Biochemist: The target is a Streptomycetaceae protein of peptidase inhibitor family I36. Its sequence is: MHGFGYKRAAAAAAATAAGLLLGLAPTSASATSGPIAVDRGDSRCTTAGSLCVFETEWFTGRTALYRDVDTDCVTAPYGILANINMTDRPVTFYKNTDCTGPSTTEPAGNLHSWKSLGPMYSFHA

The starting design, a 63-residue minibinder, is: MTKEDKKHFKEVLKKINSLTAEEIPEKLDFPSLNKSQFKPFVEELKKKGVKPPPIFENLAKVP

Computed backbone of the complex, before any changes:
Amino acid sequence: MHGFGYKRAAAAAAATAAGLLLGLAPTSASATSGPIAVDRGDSRCTTAGSLCVFETEWFTGRTALYRDVDTDCVTAPYGILANINMTDRPVTFYKNTDCTGPSTTEPAGNLHSWKSLGPMYSFHA
Amino acid sequence: MTKEDKKHFKEVLKKINSLTAEEIPEKLDFPSLNKSQFKPFVEELKKKGVKPPPIFENLAKVP
Repeated sequence: MHGFGYKRAAAAAAATAAGLLLGLAPTSASATSGPIAVDRGDSRCTTAGSLCVFETEWFTGRTALYRDVDTDCVTAPYGILANINMTDRPVTFYKNTDCTGPSTTEPAGNLHSWKSLGPMYSFHA
Repeated sequence: MTKEDKKHFKEVLKKINSLTAEEIPEKLDFPSLNKSQFKPFVEELKKKGVKPPPIFENLAKVP
């Protein structure tokens, strides 16, 4: 029958998704949502719960918005030279892409730029 | 603004005042600023003839 072979293959793809769920059981997955590419003047960067990261130290260039940033490492979409941390927790930015190496921590509710430190490539709360 | 926030902000203003309007965008890293300092900081940049980054017009409106 025409549908049986390919439908079982589709079921195998669904089983692969189920297998992934089994492999990830321990906790709710990281809740960090983003990046959302936004304009550098986007007012969402000023709302509670948001983290915006900017390509330049003057808060311009490519701008990405994240919400619900947690302890899981996030690899930045570009070198970050400025941030606006409107979340309720400190966020630590790292030189390397894997949350290792020299770092700086931005308190909750603060903004900062760091051209003298150079770009940061990962972060976590 | 708390007493500590006001002290920090005065230190920020001393750094800005040590630079000319031309030097500020070239030499100043933005200091770490909290919500109570957003609007006053934007006003100080404008008084010195420095155009703030676009997002700072929205930040100045945060209560």

What is the site like?

Structural biologist: The target offers a strand for backbone pairing around Leu111 to Ser113, and a nonpolar surface including Trp58, Phe59, Ile84 and Met86. Every structure and binding effect here is computed, so each is a plausible estimate rather than a measurement.

Biochemist: Our reference, the best design so far, begins as the starting sequence. Binder Phe56, in helix 4, rests against target Phe59 and Leu111. True or false: Phe56 to Met boosts affinity.

Structural biologist: False; predicted affinity stays about level, and the reference stands. Methionine keeps both contacts, suggesting that a large nonpolar side chain can serve without a ring.

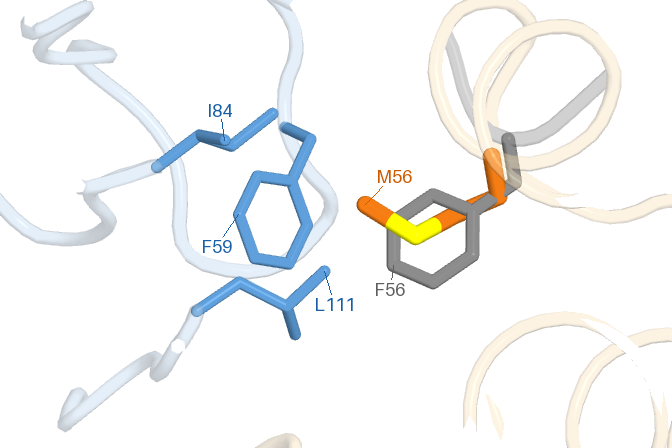
Phe56 to Met, with the old side chain gray, the new one orange, and target Phe59, Ile84 and Leu111 blue. Each close-up shows one of several predicted models, with close polar atoms joined by dashes; the text follows the consensus of the predictions, so the two can differ.

Biochemist: Ser32, in the binder's strand, hydrogen-bonds to target Glu106 and Asn110 and touches His112. Does the Ser32 to Asp mutant bind less well?

Structural biologist: No, about as well in the prediction, and serine stays. Aspartate retains the Asn110 bond and His112 contact, perhaps offsetting its closeness to the similarly charged Glu106.

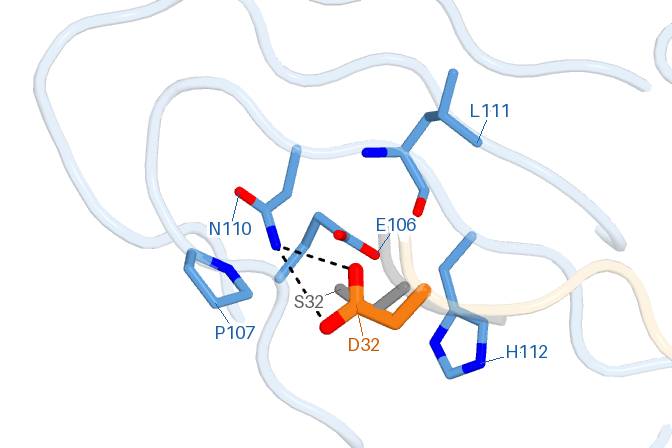
Ser32 to Asp beside target Glu106, Asn110 and His112.

Biochemist: Back to the binder residue against target Phe59 and Leu111: does Phe56 to Glu make binding tighter or looser?

Structural biologist: Far looser, by prediction. No reliable bound arrangement emerges, probably because burying a charge against nonpolar side chains is costly.

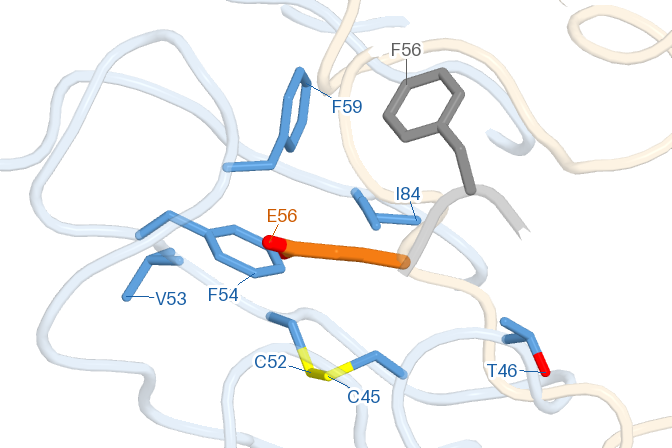
Phe56 to Glu, laid onto the reference pose, near target Phe54, Phe59 and Ile84.

Biochemist: Binder loop residue Phe30 touches target Trp58 and Phe59 and pairs backbones with Ser113. In the binder's strand, Ser32 bonds to target Glu106 and Asn110, and Leu33 pairs with target Leu111. Binder Lys51, in a loop, grazes Trp58. Is binding diminished by Phe30 to Tyr, Ser32 to Gln, Leu33 to Phe and Lys51 to Gln together?

Structural biologist: Yes, predicted binding is diminished. Much of the side-chain packing survives, but both backbone pairings and the serine's bonds disappear. Poorer strand pairing may be responsible, though no single substitution can be blamed.

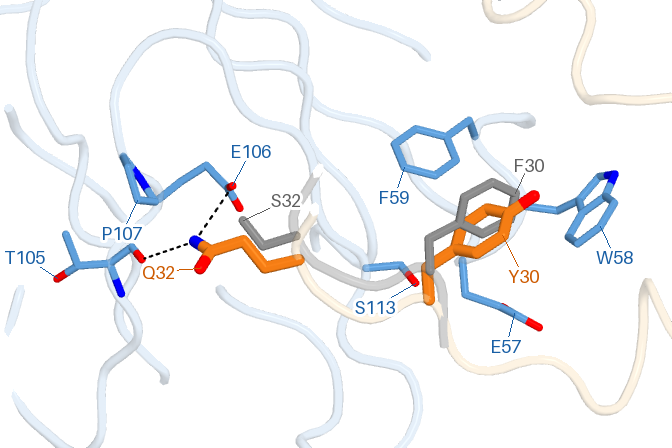
Phe30 to Tyr and Ser32 to Gln, with target Trp58, Phe59, Pro107 and Ser113.

Biochemist: Binder Lys27, in helix 2, has no persistent target contact. Any binding penalty from Lys27 to Thr?

Structural biologist: None predicted, and no bonus either, so lysine stays. Threonine also makes no lasting contact, which probably explains the indifference.

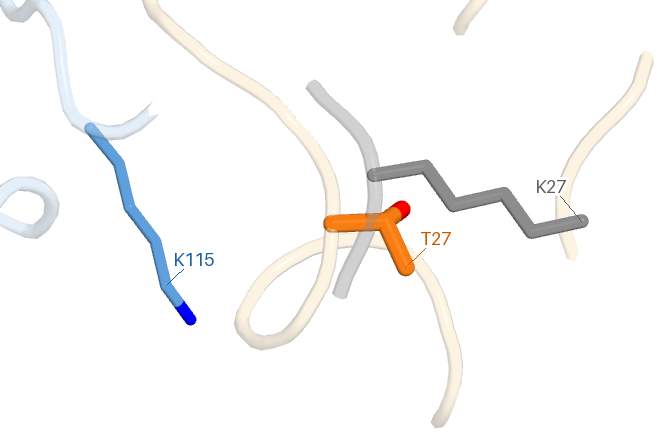
Lys27 to Thr near target Lys115.

Biochemist: Binder Glu26, in helix 2, bonds through its backbone to target Lys115, and Leu33 pairs with target Leu111. In binder helix 4, Pro54 grazes target Arg40 and Thr60, while Leu59 meets target Thr46 and Ile84. True or false: combining Glu26 to Lys, Leu33 to Gln, Pro54 to Asp and Leu59 to Tyr raises affinity.

Structural biologist: False; predicted affinity falls sharply, and the binder cannot be placed with confidence. Replacing two interface leucines with more polar residues may contribute, but the four effects are inseparable.

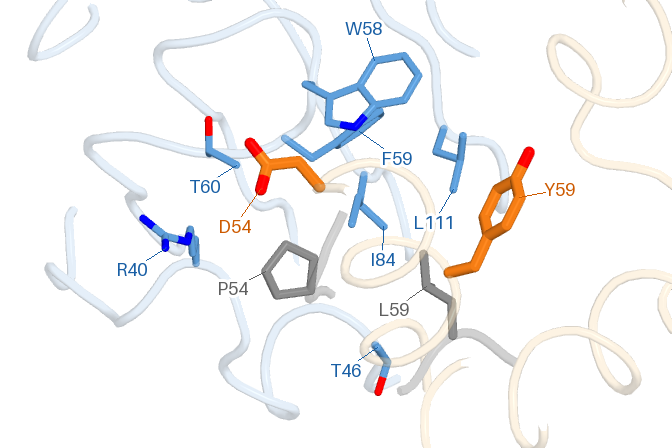
Leu59 to Tyr and Pro54 to Asp, laid onto the reference pose, near target Arg40, Thr46 and Ile84.

Biochemist: Phe56 to His changes the binder ring facing target Phe59 and Leu111. Does this mutant bind less well?

Structural biologist: Yes, far less well in the prediction, with no dependable pose. Histidine is smaller and more polar, so a ring alone seems insufficient.

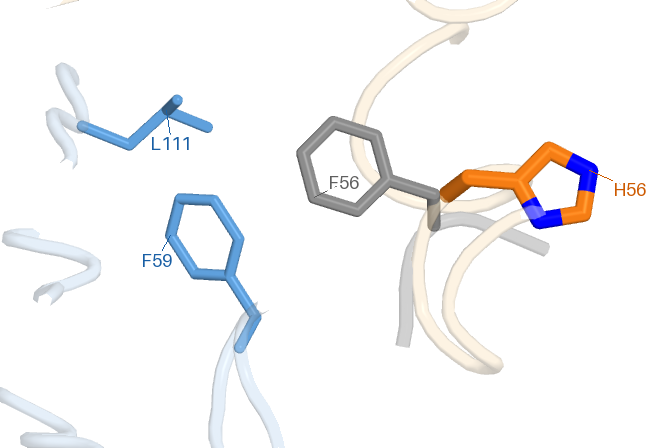
Phe56 to His with target Phe59 and Leu111.

Biochemist: Given the binder's backbone bond from Glu26 to target Lys115, does Glu26 to Gln tighten or loosen binding?

Structural biologist: Neither; modelled binding is about the same, and the reference is unchanged. The bond persists, presumably because it does not need the side chain's charge.

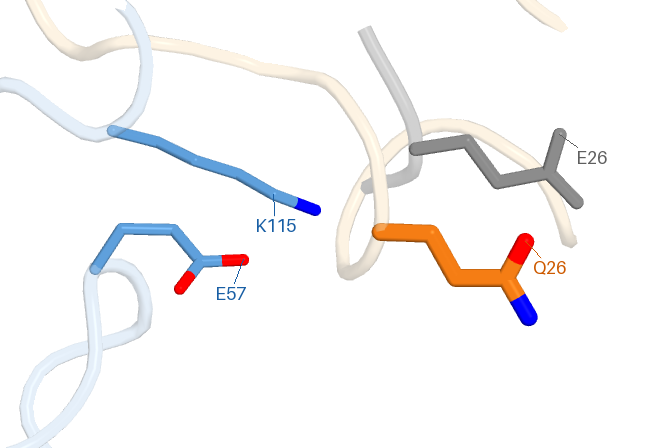
Glu26 to Gln near target Glu57 and Lys115.

Biochemist: Binder Phe30 lies against target Trp58 and Phe59 and pairs with Ser113. Is binding diminished by Phe30 to Glu?

Structural biologist: No, it is predicted to be enhanced, and this becomes the reference. Glu30 leaves the aromatic patch and hydrogen-bonds to target Ser116, while binder Pro31 takes over the Ser113 pairing. Binder Leu33 and Lys35 gain contacts with target Asn110 and Gly109, respectively. The loop apparently shifts by one residue, which may seat the adjoining strand better.

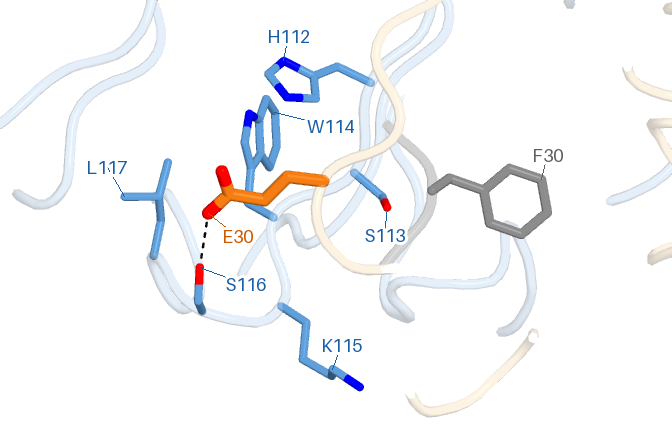
Phe30 to Glu, with the old binder laid onto the new pose, near target Ser113 and Ser116.

Biochemist: With binder Pro31 now pairing that loop to target Ser113, any penalty from Pro31 to Ile?

Structural biologist: None; it is a large predicted bonus, and we carry it forward. Ile31 keeps the pairing, adds another backbone bond to Ser113 and reaches target Trp58. Unlike proline, isoleucine has a backbone NH to donate, which probably helps alongside its nonpolar bulk. Binder Asp29 also pairs with target Lys115, and Glu30 switches to target His112.

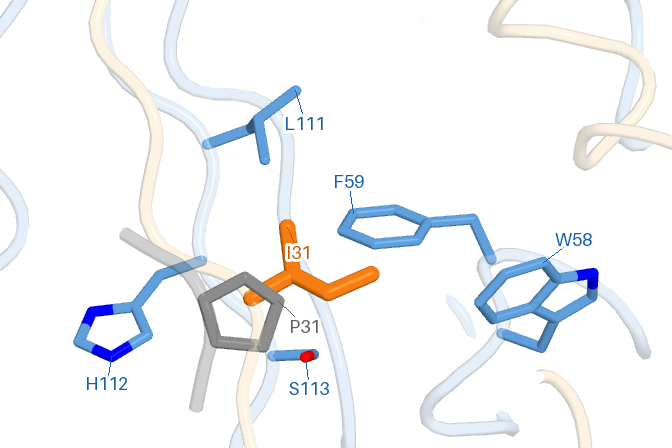
Pro31 to Ile with target Trp58, Phe59 and Ser113.

Biochemist: Binder Pro25, in helix 2, sits against target Trp58, which binder Lys51 grazes. Phe38, in binder helix 3, touches target Met86 and Leu111, and Pro54 meets target Arg40. True or false: Pro25 to Val, Phe38 to Ile, Lys51 to Tyr and Pro54 to Lys together boost affinity.

Structural biologist: False; computed affinity drops steeply. Binder positions 24 and 25 both lose Trp58, Ile38 loses Met86, and Lys54 meets target Gly41 instead. Reduced nonpolar packing is a plausible cause, though no substitution is isolated.

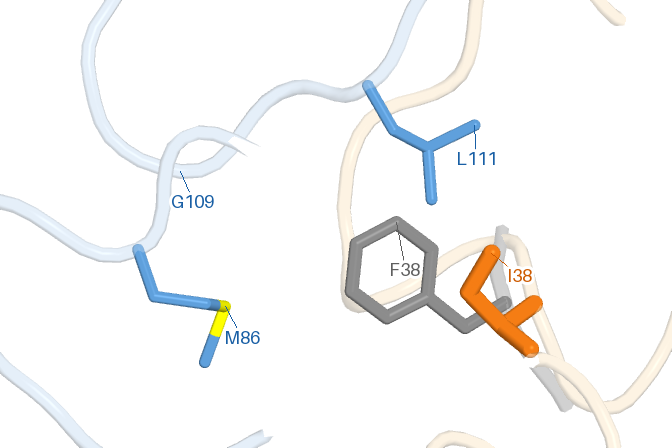
Phe38 to Ile with target Met86, Gly109 and Leu111.

Biochemist: Binder Lys35, in helix 3, lies against target Met86 and pairs backbones with Gly109. Does the Lys35 to Tyr mutant bind less well?

Structural biologist: Yes, it is expected to bind less well. Tyrosine keeps the Gly109 bond but loses Met86, and binder Asp29 loses a bond to target Ser116. Either loss, or the missing charge, might matter.

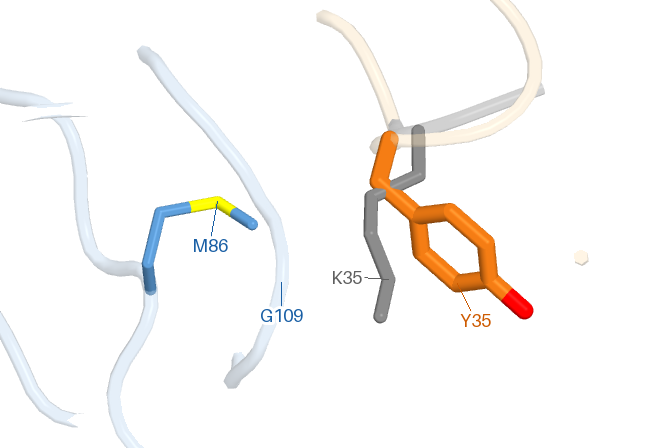
Lys35 to Tyr beside target Met86 and Gly109.

Biochemist: At that same contact with target Met86 and Gly109, does Lys35 to Met give tighter or looser binding?

Structural biologist: Much looser, by prediction. Methionine preserves the local contacts, so they do not explain it, although binder Asp29 loses its bonds to target Ser116. Both replacements remove a positive charge, which may be what counts.

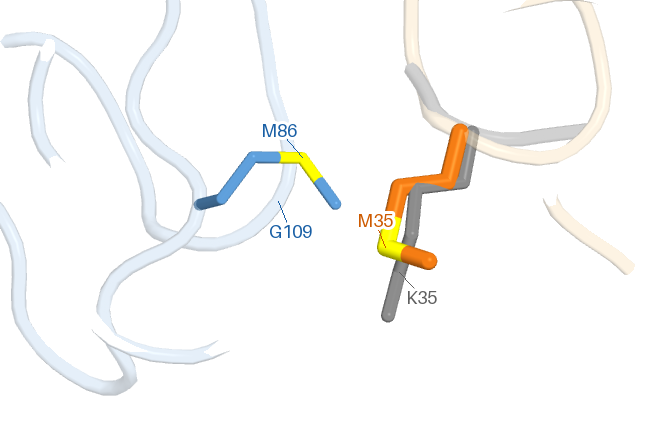
Lys35 to Met beside target Met86 and Gly109.

Biochemist: Binder Lys27 skims target Lys115, Ser32 touches target His112, Pro54 meets target Arg40, and Phe56 contacts target Phe59 and Leu111. Is binding diminished by Lys27 to Arg, Ser32 to Asp, Pro54 to Met and Phe56 to Val together?

Structural biologist: Yes, greatly in the prediction, leaving no trustworthy pose. Valine may be too small for position 56, but the other substitutions could contribute.

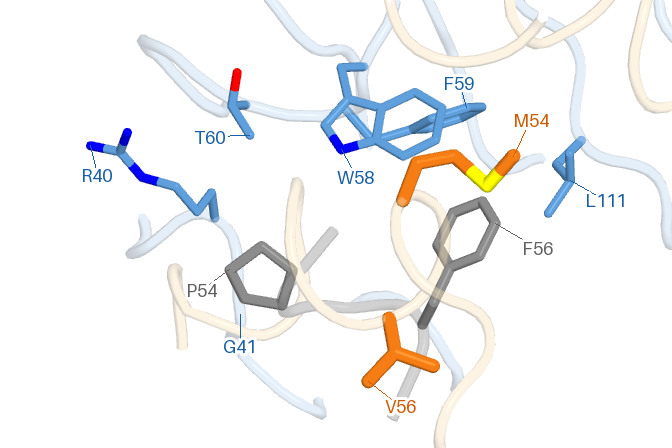
Phe56 to Val and Pro54 to Met, laid onto the reference pose, near target Arg40, Phe59 and Leu111.

Biochemist: Binder loop residues Leu28 and Leu52 only brush target Trp58; Ser32 touches target His112, and Phe38 target Met86 and Leu111. Any penalty from combining Leu28 to Met, Ser32 to Lys, Phe38 to Trp and Pro52 to Leu, position 52 being proline in the reference and brushing Trp58 there too?

Structural biologist: None; it is a predicted bonus, and all four enter the reference. Trp38 keeps both contacts and adds target Ile84 and Asn110, while Lys32 lies along target Asn110 and His112. Met28 and Leu52 remain peripheral. Broader packing probably helps, but the credit belongs to the set.

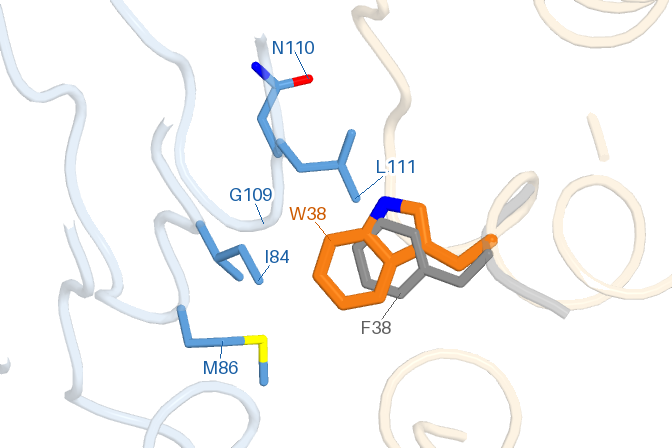
Phe38 to Trp with target Ile84, Met86, Asn110 and Leu111.

Biochemist: Besides those Trp38 contacts, binder Pro25 meets target Trp58, Leu33 pairs with target Leu111, and Ile55, in helix 4, nestles among target Gly41, Cys45, Thr46, Phe54 and Ile84. True or false: Pro25 to Ala, Leu33 to Ile, Trp38 to Phe and Ile55 to Val together raise affinity.

Structural biologist: False; predicted affinity stays about level, and the reference holds. Ala25 and Ile33 preserve their contacts. Phe38 and Val55 cover less surface, but Val55 gains a backbone bond to target Arg40. Tryptophan seems dispensable in this combination.

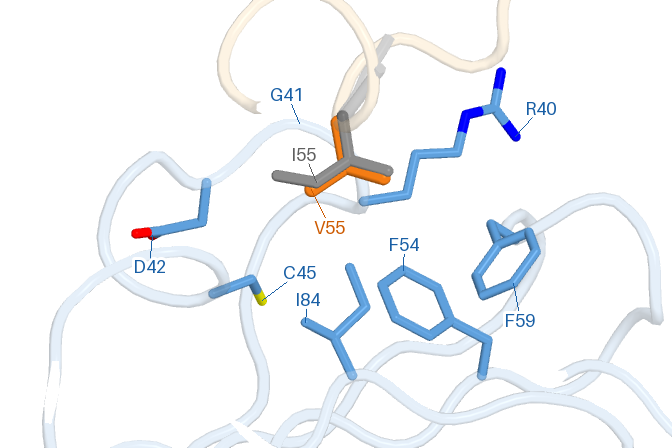
Ile55 to Val with target Arg40, Phe54 and Ile84.

Biochemist: Binder Phe56 now rests on target Phe59. Does the Phe56 to Tyr mutant bind less well?

Structural biologist: Yes, far less well by prediction. Tyrosine touches target Trp58 as well as Phe59, but binder Glu26 and Ile31 each lose a backbone bond. The hydroxyl may be hard to accommodate, consistent with the other polar replacements here.

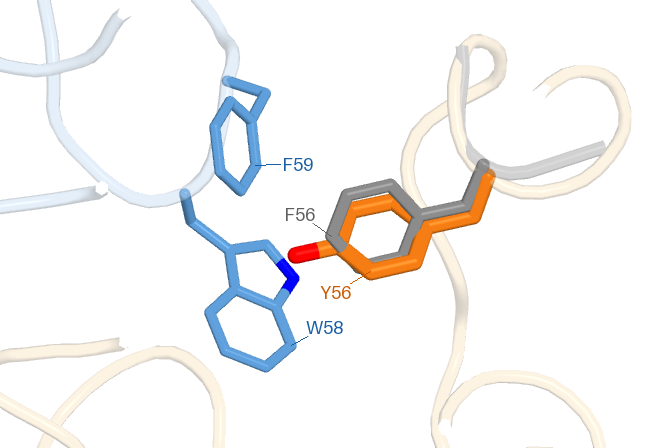
Phe56 to Tyr with target Trp58 and Phe59.

Biochemist: Which design is best overall?

Structural biologist: The one carrying Met28, Glu30, Ile31, Lys32, Trp38 and Leu52, predicted to bind far better than the start: MTKEDKKHFKEVLKKINSLTAEEIPEKMDEIKLNKSQWKPFVEELKKKGVKLPPIFENLAKVP

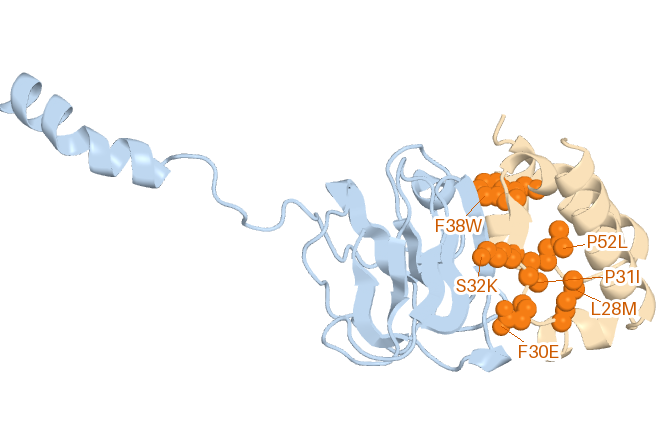
The final complex, with the target pale blue, the binder pale orange and side chains that differ from the start as orange spheres.

Biochemist: What does this target want from a binder?

Structural biologist: The predictions favor backbone pairing from binder positions 31, 33 and 35 to target Ser113, Leu111 and Gly109. They prefer glutamate to phenylalanine at 30, isoleucine to proline at 31, and lysine at 35, with leucine or isoleucine at 33.

Around that pairing, they favor nonpolar cover for target Trp58 from binder positions 24, 25 and 31, and a large nonpolar residue at 56, phenylalanine or methionine, against target Phe59. An aromatic at 38 and aliphatic residues at 55 and 59 also appear suitable, though that evidence comes from combined substitutions. They argue against charged or polar groups at 56, tyrosine or methionine at 35, and changes that undo the strand pairing.